# Mutating an antibody Fv against a Morganella morganii protein

The target is the DUF551 domain-containing protein from Morganella morganii.

Target sequence: MNTNMVRLRKDTAPGRPEFAADCRTRHRQKEMKMEWIKCSEKMPEDRSGVLLWDADIEEVISGHYSHKTQLFYHHGHLIENEITHWCMPPQPPDGG

Starting Fv, with heavy (HC) and light (LC) chains each numbered sequentially: VH: EVKLHQSGAELVNPGASVKISCKAPGYDSKKYVIEWVKQRPGHGLEWIGEILPRFGETNYNEKFKDKATFTADTSSNTAYMQLSSLTSDDSAVYYCAKLRLRYWGQGTTVTVSS VL: DIELTQSPSSMYASLGERVTITCKASQDIENSLNWFQQKPGKSPKTLIYHSKRLDDGVPSRFSGSGSGQDYSLIISSLEFEDMGIYYCLQFYTASFTFGGGTKLELK

The predicted pose of the binder on its target:
């Protein structure tokens, strides 16, 4: 699992892979090379735990997407800030 | 600055119920949450819970789930908290708040007479 | 529930003094912490959100720092208008909790 600097320079689009490493590390399974997925293109599976780019605070947070409400949540609380990108977190070590 | 407007002070008898309103100018009915907070002298601030008015979803602090009931009327951009079976412990100032408690209403004082 | 321990519970400080108020969480809350100021008879006013972000209209003498379990509110040079009670709030878990407050009085 690569550690990478997930925060982007403020003068570039948040979550742009152009200068950023994968939102997770390069390891295997389907792969380890991942990139941010735009919410405009595809949403996560229902209630799947994912990493989120919160554009209002410019930070990566954890959460999930509800297909019922079409909104993002963290620990059962609605995320009111704008979520623009998501990705799958790294697989747990051994047994993923 | 977003301002939330709460209903006026209440003087009520023990055992009664009270319903506090909170109107938030500029409501976006698609994506908003109203938080409710209690403040008593000597007890600081306590989070009571929250409501997502569009979907009717609520989250309650376990301490208050048998005391408080949240409702909302999205057509009027108004959220409500009903407090039931009032006792002297319920005498407090109650606030509504928005955006992770970044914007606060002016407070509603509830006084339960003895 | 996450417990937030504020220190000190009260203090006296002089105009121009640097003031530090702390808030310790019983677990890592990932910067999910706000700071509020409350003056007598008024509703709380947000100073700092998400641990270190200064809210709109808040003087730059206020700042927030910390991570994990340990957070601080700093007033770089105390002004008379800064008297009041300061609270922290965590919004990381399902049940939000407040610190017990810090009363700041002029010496």
């Amino acid at each position: 699992m690569n550690t990478n600097m997930v925060r982007l320079r403020k003068d570039t689009a948040p979550g742009r892979p152009e200068f950023a490493a994968d939102c997770r590390t390069r390891h295997r399974q389907k792969e380890m090379k991942m990139e941010w997925i735009k919410c405009s293109e595809k949403m996560p599976e229902d209630r799947s735990g994912v990493l989120l780019w919160d554009a209002d605070i410019e930070e990566v947070i954890s959460g999930h997407y509800s297909h019922k409400t079409q909104l993002f949540y963290h620990h059962g609380h609605l995320i009111e800030n704008e979520i623009t990108h998501w990705c799958m977190p790294p697989q747990p070590p051994d047994g993923g | 600055e977003v301002k939330l407007h709460q209903s006026g002070a209440e003087l009520v008898n023990p055992g009664a119920s009270v319903k506090i309103s909170c109107k938030a100018p500029g409501y976006d009915s698609k994506k908003y949450v109203i938080e409710w907070v209690k403040q008593r002298p000597g007890h600081g601030l306590e989070w009571i819970g929250e409501i997502l008015p569009r979907f009717g979803e609520t989250n309650y602090n376990e301490k208050f789930k048998d005391k408080a009931t949240f409702t909302a009327d999205t057509s009027s951009n108004t959220a409500y908290m009903q407090l039931s079976s009032l006792t002297s412990d319920d005498s407090a100032v109650y606030y509504c708040a928005k955006l992770r408690l970044r914007y606060w209403g002016q407070g509603t004082t509830v006084t339960v007479s003895s | 529930d996450i417990e937030l321990t504020q220190s000190p519970s009260s203090m006296y400080a002089s105009l121009g003094e640097r003031v530090t108020i702390t808030c310790k969480a019983s677990q890592d809350i990932e910067n999910s912490l706000n700071w509020f100021q409350q003056k007598p008879g008024k509703s709380p006013k947000t100073l700092i959100y998400h641990s270190k972000r200064l809210d709109d209209g808040v003087p730059s003498r206020f700042s927030g720092s910390g991570s994990g379990q340990d957070y601080s509110l700093i007033i770089s040079s105390l002004e008379f208008e800064d008297m009041g009670i300061y609270y922290c709030l965590q919004f990381y878990t399902a049940s939000f909790t407040f610190g017990g407050g810090t009363k700041l009085e002029l010496k």

All structures and binding effects described here are computed predictions, not measurements.

## Step 1: HC p.Arg100His and LC p.Phe96Leu

HC Arg100 hydrogen-bonds to the backbone of target Leu78, and LC Phe96 rests against target His77. What is the predicted consequence for binding?

Binding is greatly reduced, and the starting design remains the reference. No reliable complex emerges. Shortening both side chains may leave these neighbouring target residues unsupported.

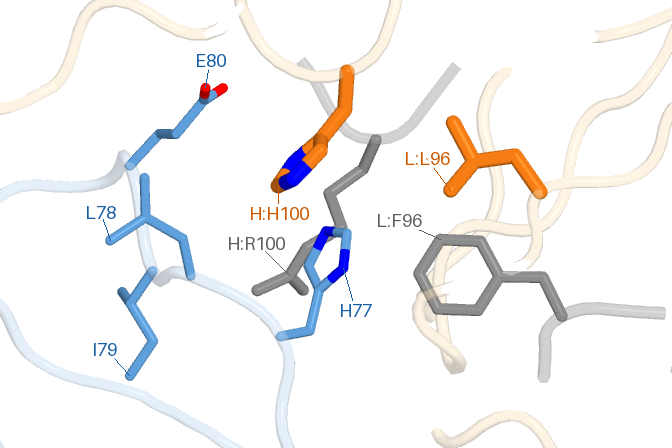
HC p.Arg100His and LC p.Phe96Leu near target His77 to Glu80, with old side chains gray, new ones orange and target residues blue. The close-ups each come from a single predicted structure, whose polar contacts are dashed; the text goes by what most predictions agree on, which may be fewer bonds.

## Step 2: LC p.Arg53Asn and p.Ala94Lys

LC Arg53 lies against target Ile57 and hydrogen-bonds to its backbone. The backbone of LC Ala94 bonds to target His77. Is predicted binding stronger or weaker?

Much weaker, so neither mutation stays. The binding position becomes uncertain. Asparagine may fall short of Ile57, or lysine may crowd His77.

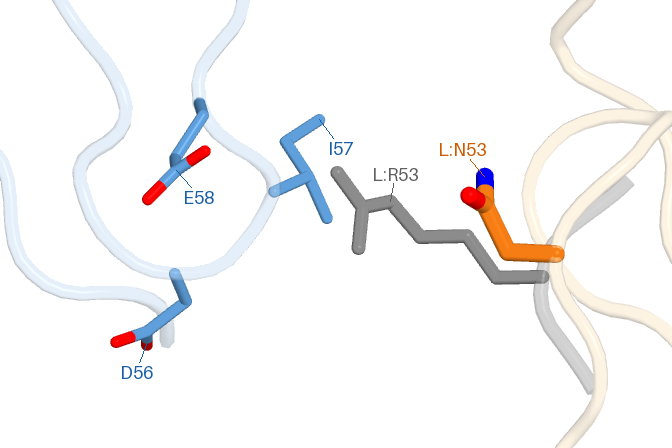
LC p.Arg53Asn, overlaid on the reference pose, near target Asp56, Ile57 and Glu58.

## Step 3: LC p.Tyr92Asp and p.Thr93Ser

In CDR-L3, Tyr92 leans on target His74 and His75, while the Thr93 backbone hydrogen-bonds to target His77. What do these mutations do to modelled binding?

They enhance it, and this variant becomes the reference. LC Asp92 bonds to His74 and His75 through its backbone and to His74 through its side chain, while LC Ser93 keeps the His77 bond. HC Lys31 gains contact with target Leu78. A small hydrogen-bond acceptor probably suits these histidines better than a bulky ring, though serine may contribute.

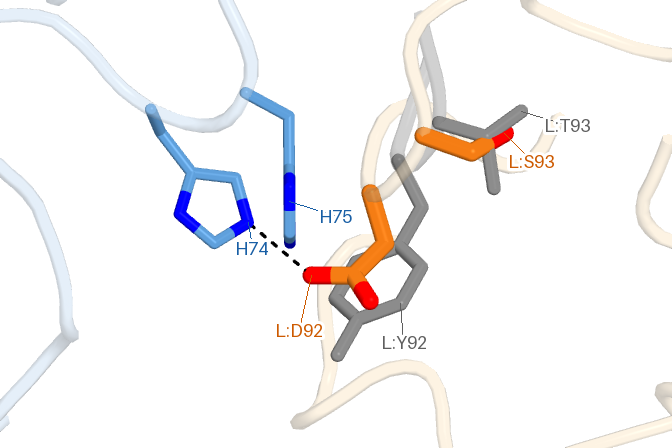
LC p.Tyr92Asp and p.Thr93Ser beside target His74 and His75.

## Step 4: HC p.Glu57Asn, p.Arg102Ser and p.Tyr103Trp with LC p.Ser93Met

HC Glu57 hydrogen-bonds to target Tyr73, and the LC Ser93 backbone to target His77. HC Arg102 and Tyr103 make no lasting target contact. Is this set a predicted upgrade?

No, it is a steep downgrade and is discarded. With no dependable complex to inspect, a lost Tyr73 bond and crowding by methionine are only guesses.

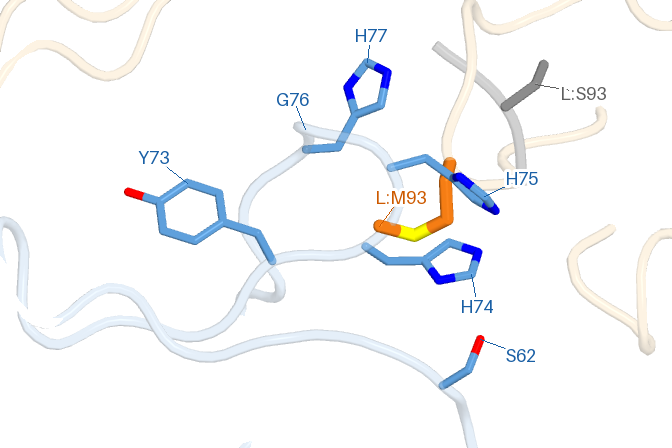
LC p.Ser93Met, overlaid on the reference pose, near target Ser62 and Tyr73 to His77.

## Step 5: HC p.Glu50Ala, p.Phe55Gly and p.Tyr103Trp with LC p.Phe91Leu

HC Glu50 touches and hydrogen-bonds to target His77, and HC Phe55 covers target Thr69 and Leu71. LC Phe91 grazes target His74, while HC Tyr103 has no steady partner. Is the set tolerated without loss of predicted affinity?

No, much is lost, and the reference stands. The Fv finds no convincing position, plausibly because alanine removes a polar anchor while glycine removes a nonpolar surface.

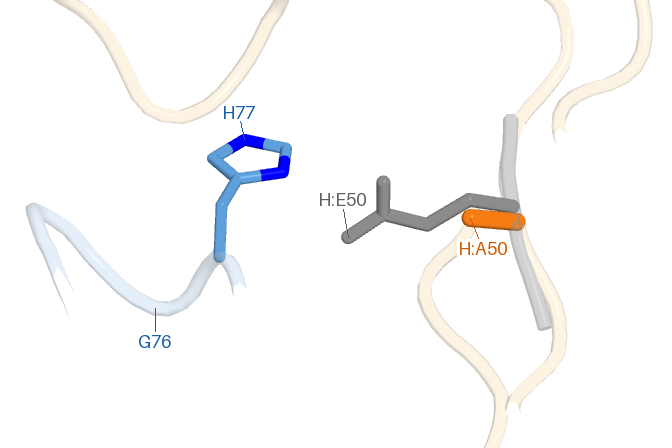
HC p.Glu50Ala, overlaid on the reference pose, near target Gly76 and His77.

## Step 6: HC p.Glu57Trp and LC p.Phe96Arg

HC Glu57 bonds to target Tyr73, and LC Phe96 supports target His77. What happens to computed binding?

It falls sharply, so both mutations are dropped. No trustworthy complex forms. Tryptophan lacks glutamate's acceptor oxygens, and arginine may bring an unwelcome charge against His77.

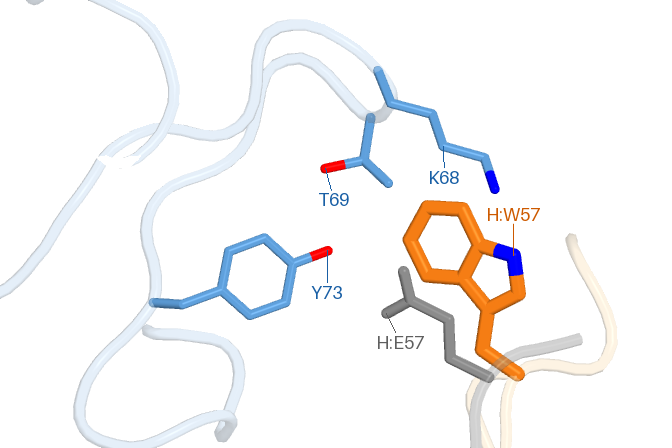
HC p.Glu57Trp, overlaid on the reference pose, near target Lys68, Thr69 and Tyr73.

## Step 7: HC p.Leu52Glu and LC p.Glu30Gln

HC Leu52 sits against target Leu78, and LC Glu30 only brushes target Ser62 and His74. Should we expect stronger or weaker binding?

Neither: the prediction is about equal, and the reference is kept. HC Glu52 still meets Leu78, perhaps through its methylene groups, while LC Gln30 skims target Glu59. Both positions seem forgiving.

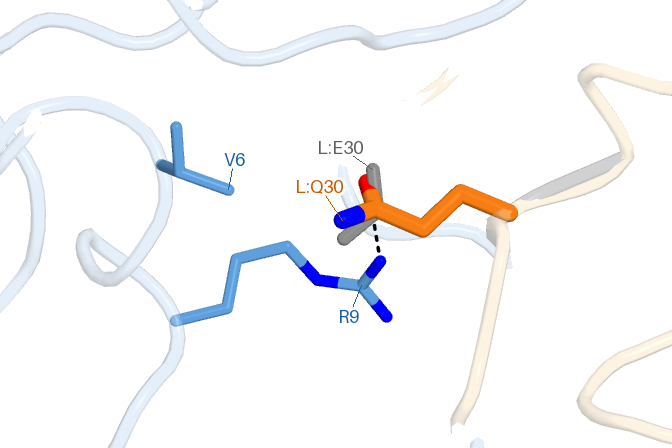
LC p.Glu30Gln near target Val6 and Arg9, with the reference overlaid on the new pose.

## Step 8: HC p.Asn59Gly and p.Tyr103Gly with LC p.Asp56Gly and p.Asp92Tyr

HC Asn59 hydrogen-bonds to the backbone of target Gly76, and LC Asp92 to target His74 and His75. LC Asp56 touches target Met1, while HC Tyr103 has no lasting contact. How does the set affect predicted binding?

It impairs binding severely and is rejected. The complex is too uncertain to read. Losing the polar side chains at HC 59 and LC 92 could matter, as could the flexibility glycine adds.

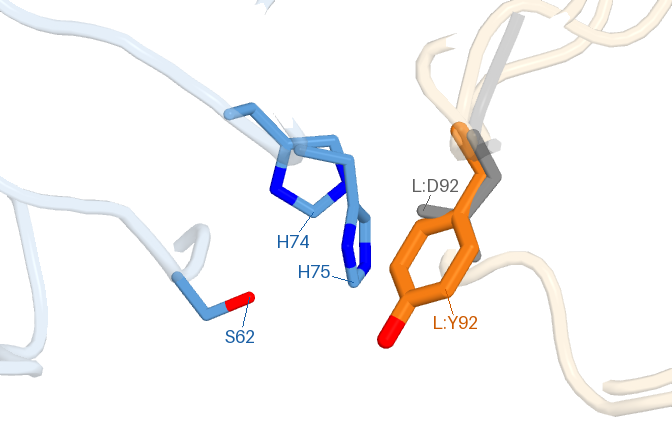
LC p.Asp92Tyr, overlaid on the reference pose, near target Ser62, His74 and His75.

## Step 9: HC p.Leu99Asn and LC p.Arg53His

HC Leu99 has no steady target contact in the reference. LC Arg53 touches target Ile57 and bonds to its backbone. Is this pair an upgrade in the model?

Yes, and it becomes the reference. The Fv shifts, and the HC Asn99 backbone bonds to target Glu80. LC His53 touches and hydrogen-bonds to target Glu59, while HC Lys31 leaves target Leu78. Engaging these acidic residues probably helps, though neither mutation can be credited alone.

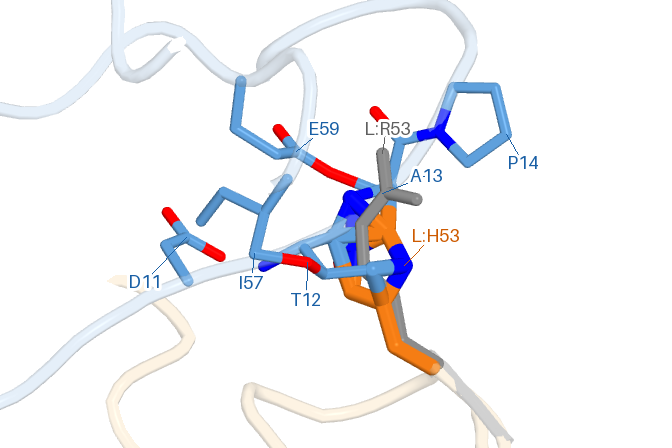
LC p.Arg53His near target Asp11 to Pro14, Ile57 and Glu59, with the previous reference overlaid on the new pose.

## Step 10: HC p.Val33Ser and LC p.Tyr49Val

HC Val33 contacts target Leu78 and Glu80, bonding to Glu80 through its backbone. Framework residue LC Tyr49 lies against target Ile57. Does predicted affinity survive these mutations?

Yes, about unchanged, so the reference stays. HC Ser33 retains the Leu78 contact and the backbone bond, but LC Val49 scarcely reaches Ile57. As the Fv moves, HC Arg100 loses its Leu78 bond. New contacts may compensate: HC Asn99 against Glu80, LC His50 against target Ile61, and the LC Asp92 side chain bonding to target His75.

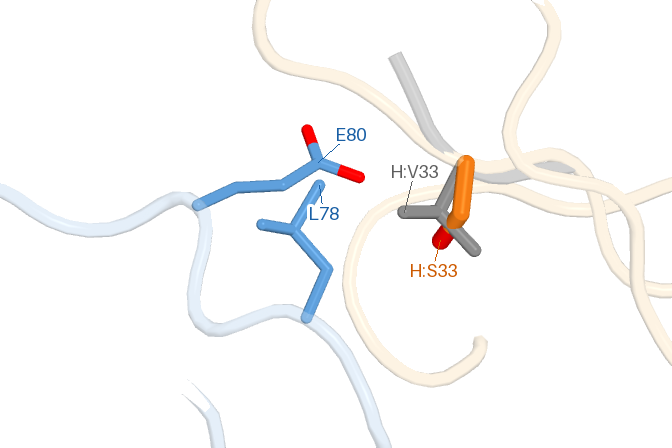
HC p.Val33Ser near target Leu78 and Glu80, with the reference overlaid on the new pose.

## Step 11: HC p.Arg100Ala and LC p.Phe96Trp

HC Arg100 bonds to the backbone of target Leu78, and LC Phe96 lies against target His77. What is the expected effect on binding?

Binding is greatly reduced, and the pair is dropped. LC Trp96 touches and hydrogen-bonds to His77, but the Fv shifts and HC Ala100 meets target Asn4 and Met5. Target Glu80 loses its salt bridge with HC Lys98 and its bonds to the HC Val33 and Asn99 backbones, which probably outweighs the gain.

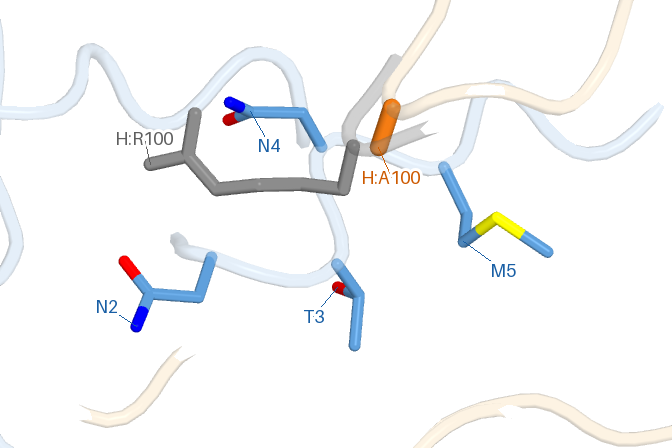
HC p.Arg100Ala near target Asn2 to Met5, with the reference overlaid on the new pose.

## Step 12: HC p.Glu50Tyr and LC p.His53Val

HC Glu50 touches and hydrogen-bonds to target His77, and LC His53 does the same with target Glu59. Is modelled binding stronger or weaker?

Far weaker, so the reference holds. HC Tyr50 still touches His77 but bonds to the backbone of target Gly76 instead, and LC Val53 merely grazes target Ile57. The Fv moves, costing HC Arg100 its bond to target Leu78. New contacts, including a salt bridge from LC Glu30 to target Arg26, apparently cannot replace the original polar pairings.

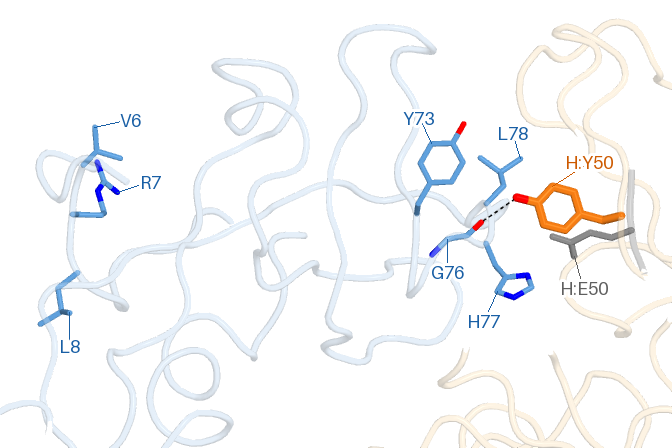
HC p.Glu50Tyr near target Val6 to Leu8, Tyr73 and Gly76 to Leu78.

## Step 13: HC p.Arg100Thr and LC p.Asp92Tyr

HC Arg100 reaches the backbone of target Leu78, and LC Asp92 bonds to target His74 and His75. What does this pair do to computed binding?

It impairs binding badly and is discarded. In a shifted complex, HC Thr100 hardly touches target Glu80, LC Tyr92 simply rests on His75, and the salt bridge from HC Lys98 to Glu80 disappears. Losing polar contacts on both chains is the likely cost.

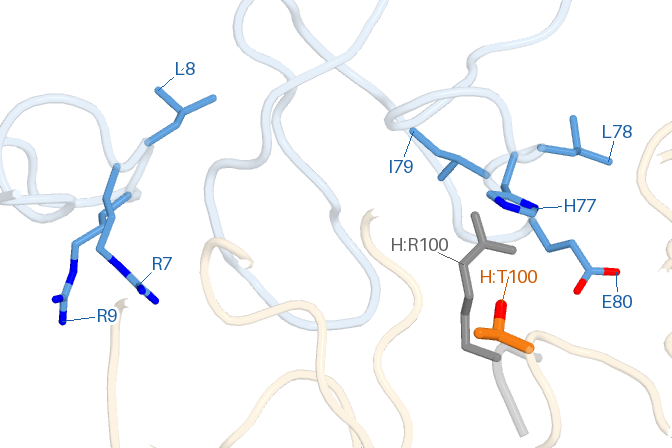
HC p.Arg100Thr near target Arg7 to Arg9 and His77 to Glu80.

## Step 14: HC p.Asn99Ser and LC p.Phe91Val

The HC Asn99 backbone bonds to target Glu80, while LC Phe91 has no steady target contact. Is this a predicted upgrade?

No, it is a large downgrade and goes no further. HC Ser99 bonds to Glu80 through its side chain, LC Val91 brushes target His74, and LC His50 gains a bond to target Glu59. However, Glu80 loses the HC Val33 backbone bond and the HC Lys98 salt bridge. That bridge also breaks in steps 11 and 13, suggesting that it matters.

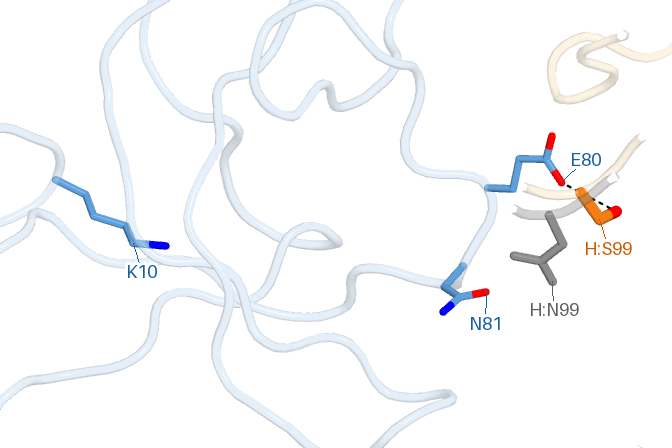
HC p.Asn99Ser near target Lys10, Glu80 and Asn81.

## Step 15: HC p.Tyr32Leu, p.Leu52Thr and p.Arg54Ala with LC p.Asn31Arg

HC Tyr32 grazes target Glu80, and HC Leu52 contacts target Leu78. HC Arg54 and LC Asn31 have no lasting target partners. Is the set tolerated without loss of predicted affinity?

Yes, and affinity even improves, making this the reference. LC Arg31 forms a salt bridge with target Glu59. HC Thr52 keeps the Leu78 contact, HC Leu32 skims Leu78 and Glu80, and HC Ala54 stays unengaged.

The Fv shifts, settling HC Glu57 against target Tyr73 and LC His50 against Glu59, while HC Val33 loses its Glu80 bond. The new charge pair is a plausible source of the gain, but it is not tested alone.

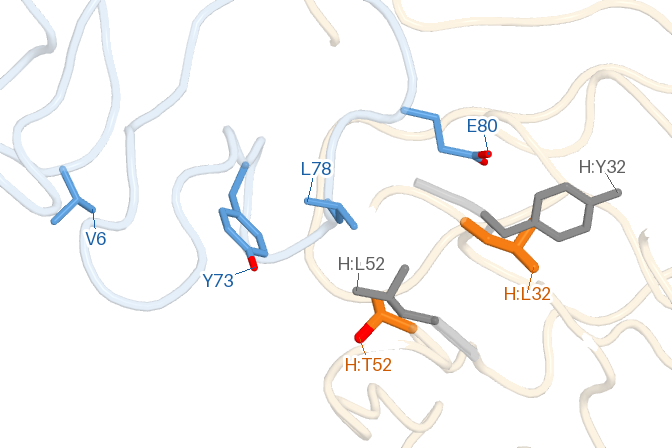
HC p.Leu52Thr and p.Tyr32Leu near target Val6, Tyr73, Leu78 and Glu80.

## Step 16: LC p.Arg31Ser and p.Phe96Leu

LC Arg31 pairs with target Glu59, and LC Phe96 rests against target His77. What follows for modelled binding?

It is reduced, so the reference stays. LC Ser31 loses contact, though LC Lys52 takes over the salt bridge and LC Leu96 still meets His77. The LC Asp92 side chain gains a bond to target His75, but HC Lys31 and Arg100 lose their bonds to the backbones of target Glu80 and His77, respectively. The substitute contacts may only partly compensate.

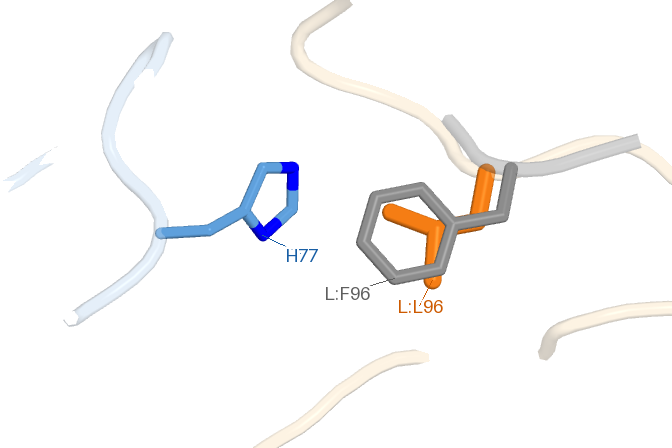
LC p.Phe96Leu beside target His77.

## Step 17: HC p.Glu50Gly and LC p.Phe96Val

HC Glu50 and LC Phe96 both touch target His77, and the glutamate also hydrogen-bonds to it. Is predicted binding stronger or weaker?

Much weaker, and neither mutation is kept. HC Gly50 makes no steady contact, and LC Val96 barely reaches His77. HC Trp47 also leaves His77, HC Glu57 stops resting on target Tyr73, and HC Asn59 loses its bond to target Gly76. Opening the pocket around His77 seems to loosen its surroundings.

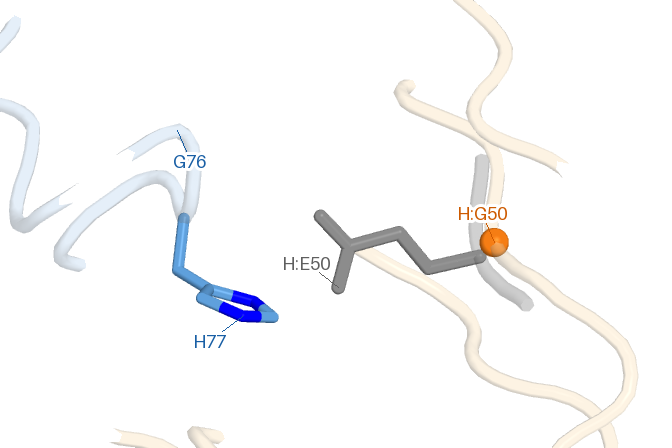
HC p.Glu50Gly beside target Gly76 and His77.

## Step 18: HC p.Leu32Tyr, p.Thr52Leu and p.Asn99Leu with LC p.Asp92Tyr

HC Leu32 skims target Leu78 and Glu80, and HC Thr52 touches Leu78. HC Asn99 bonds to target Glu80 and Asn81, and LC Asp92 to target His74 and His75. What does restoring the starting residues do to predicted binding?

It impairs binding greatly, and the reference stands. HC Tyr32 remains peripheral, and HC Leu52 adds contact with target Tyr73. HC Leu99 and LC Tyr92 lie against the target and bond through their backbones, but the side-chain bonds to Asn81 and His74 are gone. HC Arg100 also loses its bond to target His77. Despite gains elsewhere, nonpolar contact seems a poor substitute here.

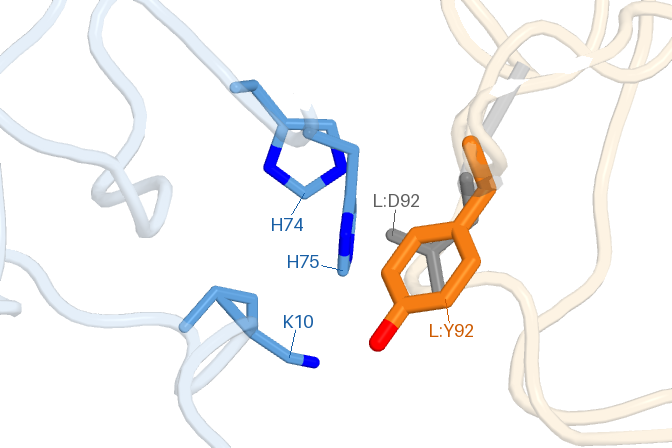
LC p.Asp92Tyr near target Lys10, His74 and His75.

## What the target asks of a binder

The best design comes from step 15 and is predicted to bind far better than the start, with a confidently modelled interface. It carries HC p.Tyr32Leu, p.Leu52Thr, p.Arg54Ala and p.Leu99Asn, plus LC p.Asn31Arg, p.Arg53His, p.Tyr92Asp and p.Thr93Ser.

Final sequence: VH: EVKLHQSGAELVNPGASVKISCKAPGYDSKKLVIEWVKQRPGHGLEWIGEITPAFGETNYNEKFKDKATFTADTSSNTAYMQLSSLTSDDSAVYYCAKNRLRYWGQGTTVTVSS VL: DIELTQSPSSMYASLGERVTITCKASQDIERSLNWFQQKPGKSPKTLIYHSKHLDDGVPSRFSGSGSGQDYSLIISSLEFEDMGIYYCLQFDSASFTFGGGTKLELK

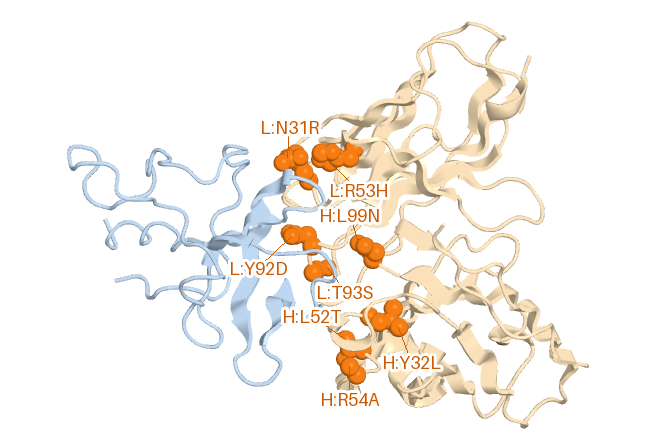
The final complex, with the target pale blue, the binder pale orange and side chains that differ from the start as orange spheres.

The predictions favor enclosing target His77 with an acidic partner at HC Glu50, aromatic walls at HC Trp47 and LC Phe96, and backbone bonds from small residues at LC 93 and 94. Nearby, they favor polar side chains: LC Asp92 for target His74, HC Glu57 for target Tyr73, HC Asn59 for the target Gly76 backbone, and the long HC Arg100 for the backbone of target His77 and Leu78.

The target's acidic residues appear to want positive charges and hydrogen-bond donors. LC Arg31 and His53 serve Glu59, while HC Lys98 and the HC Asn99 backbone serve Glu80. HC Phe55 supplies nonpolar cover for target Thr69 and Leu71, and HC 33 and 52, against target Leu78, seem more permissive.

Because mutations always come in groups, each preference is an inference. The predictions disfavor replacing HC Glu50, Glu57 or Arg100, changing LC Phe96, restoring tyrosine at LC 92, and breaking the salt bridge to target Glu80.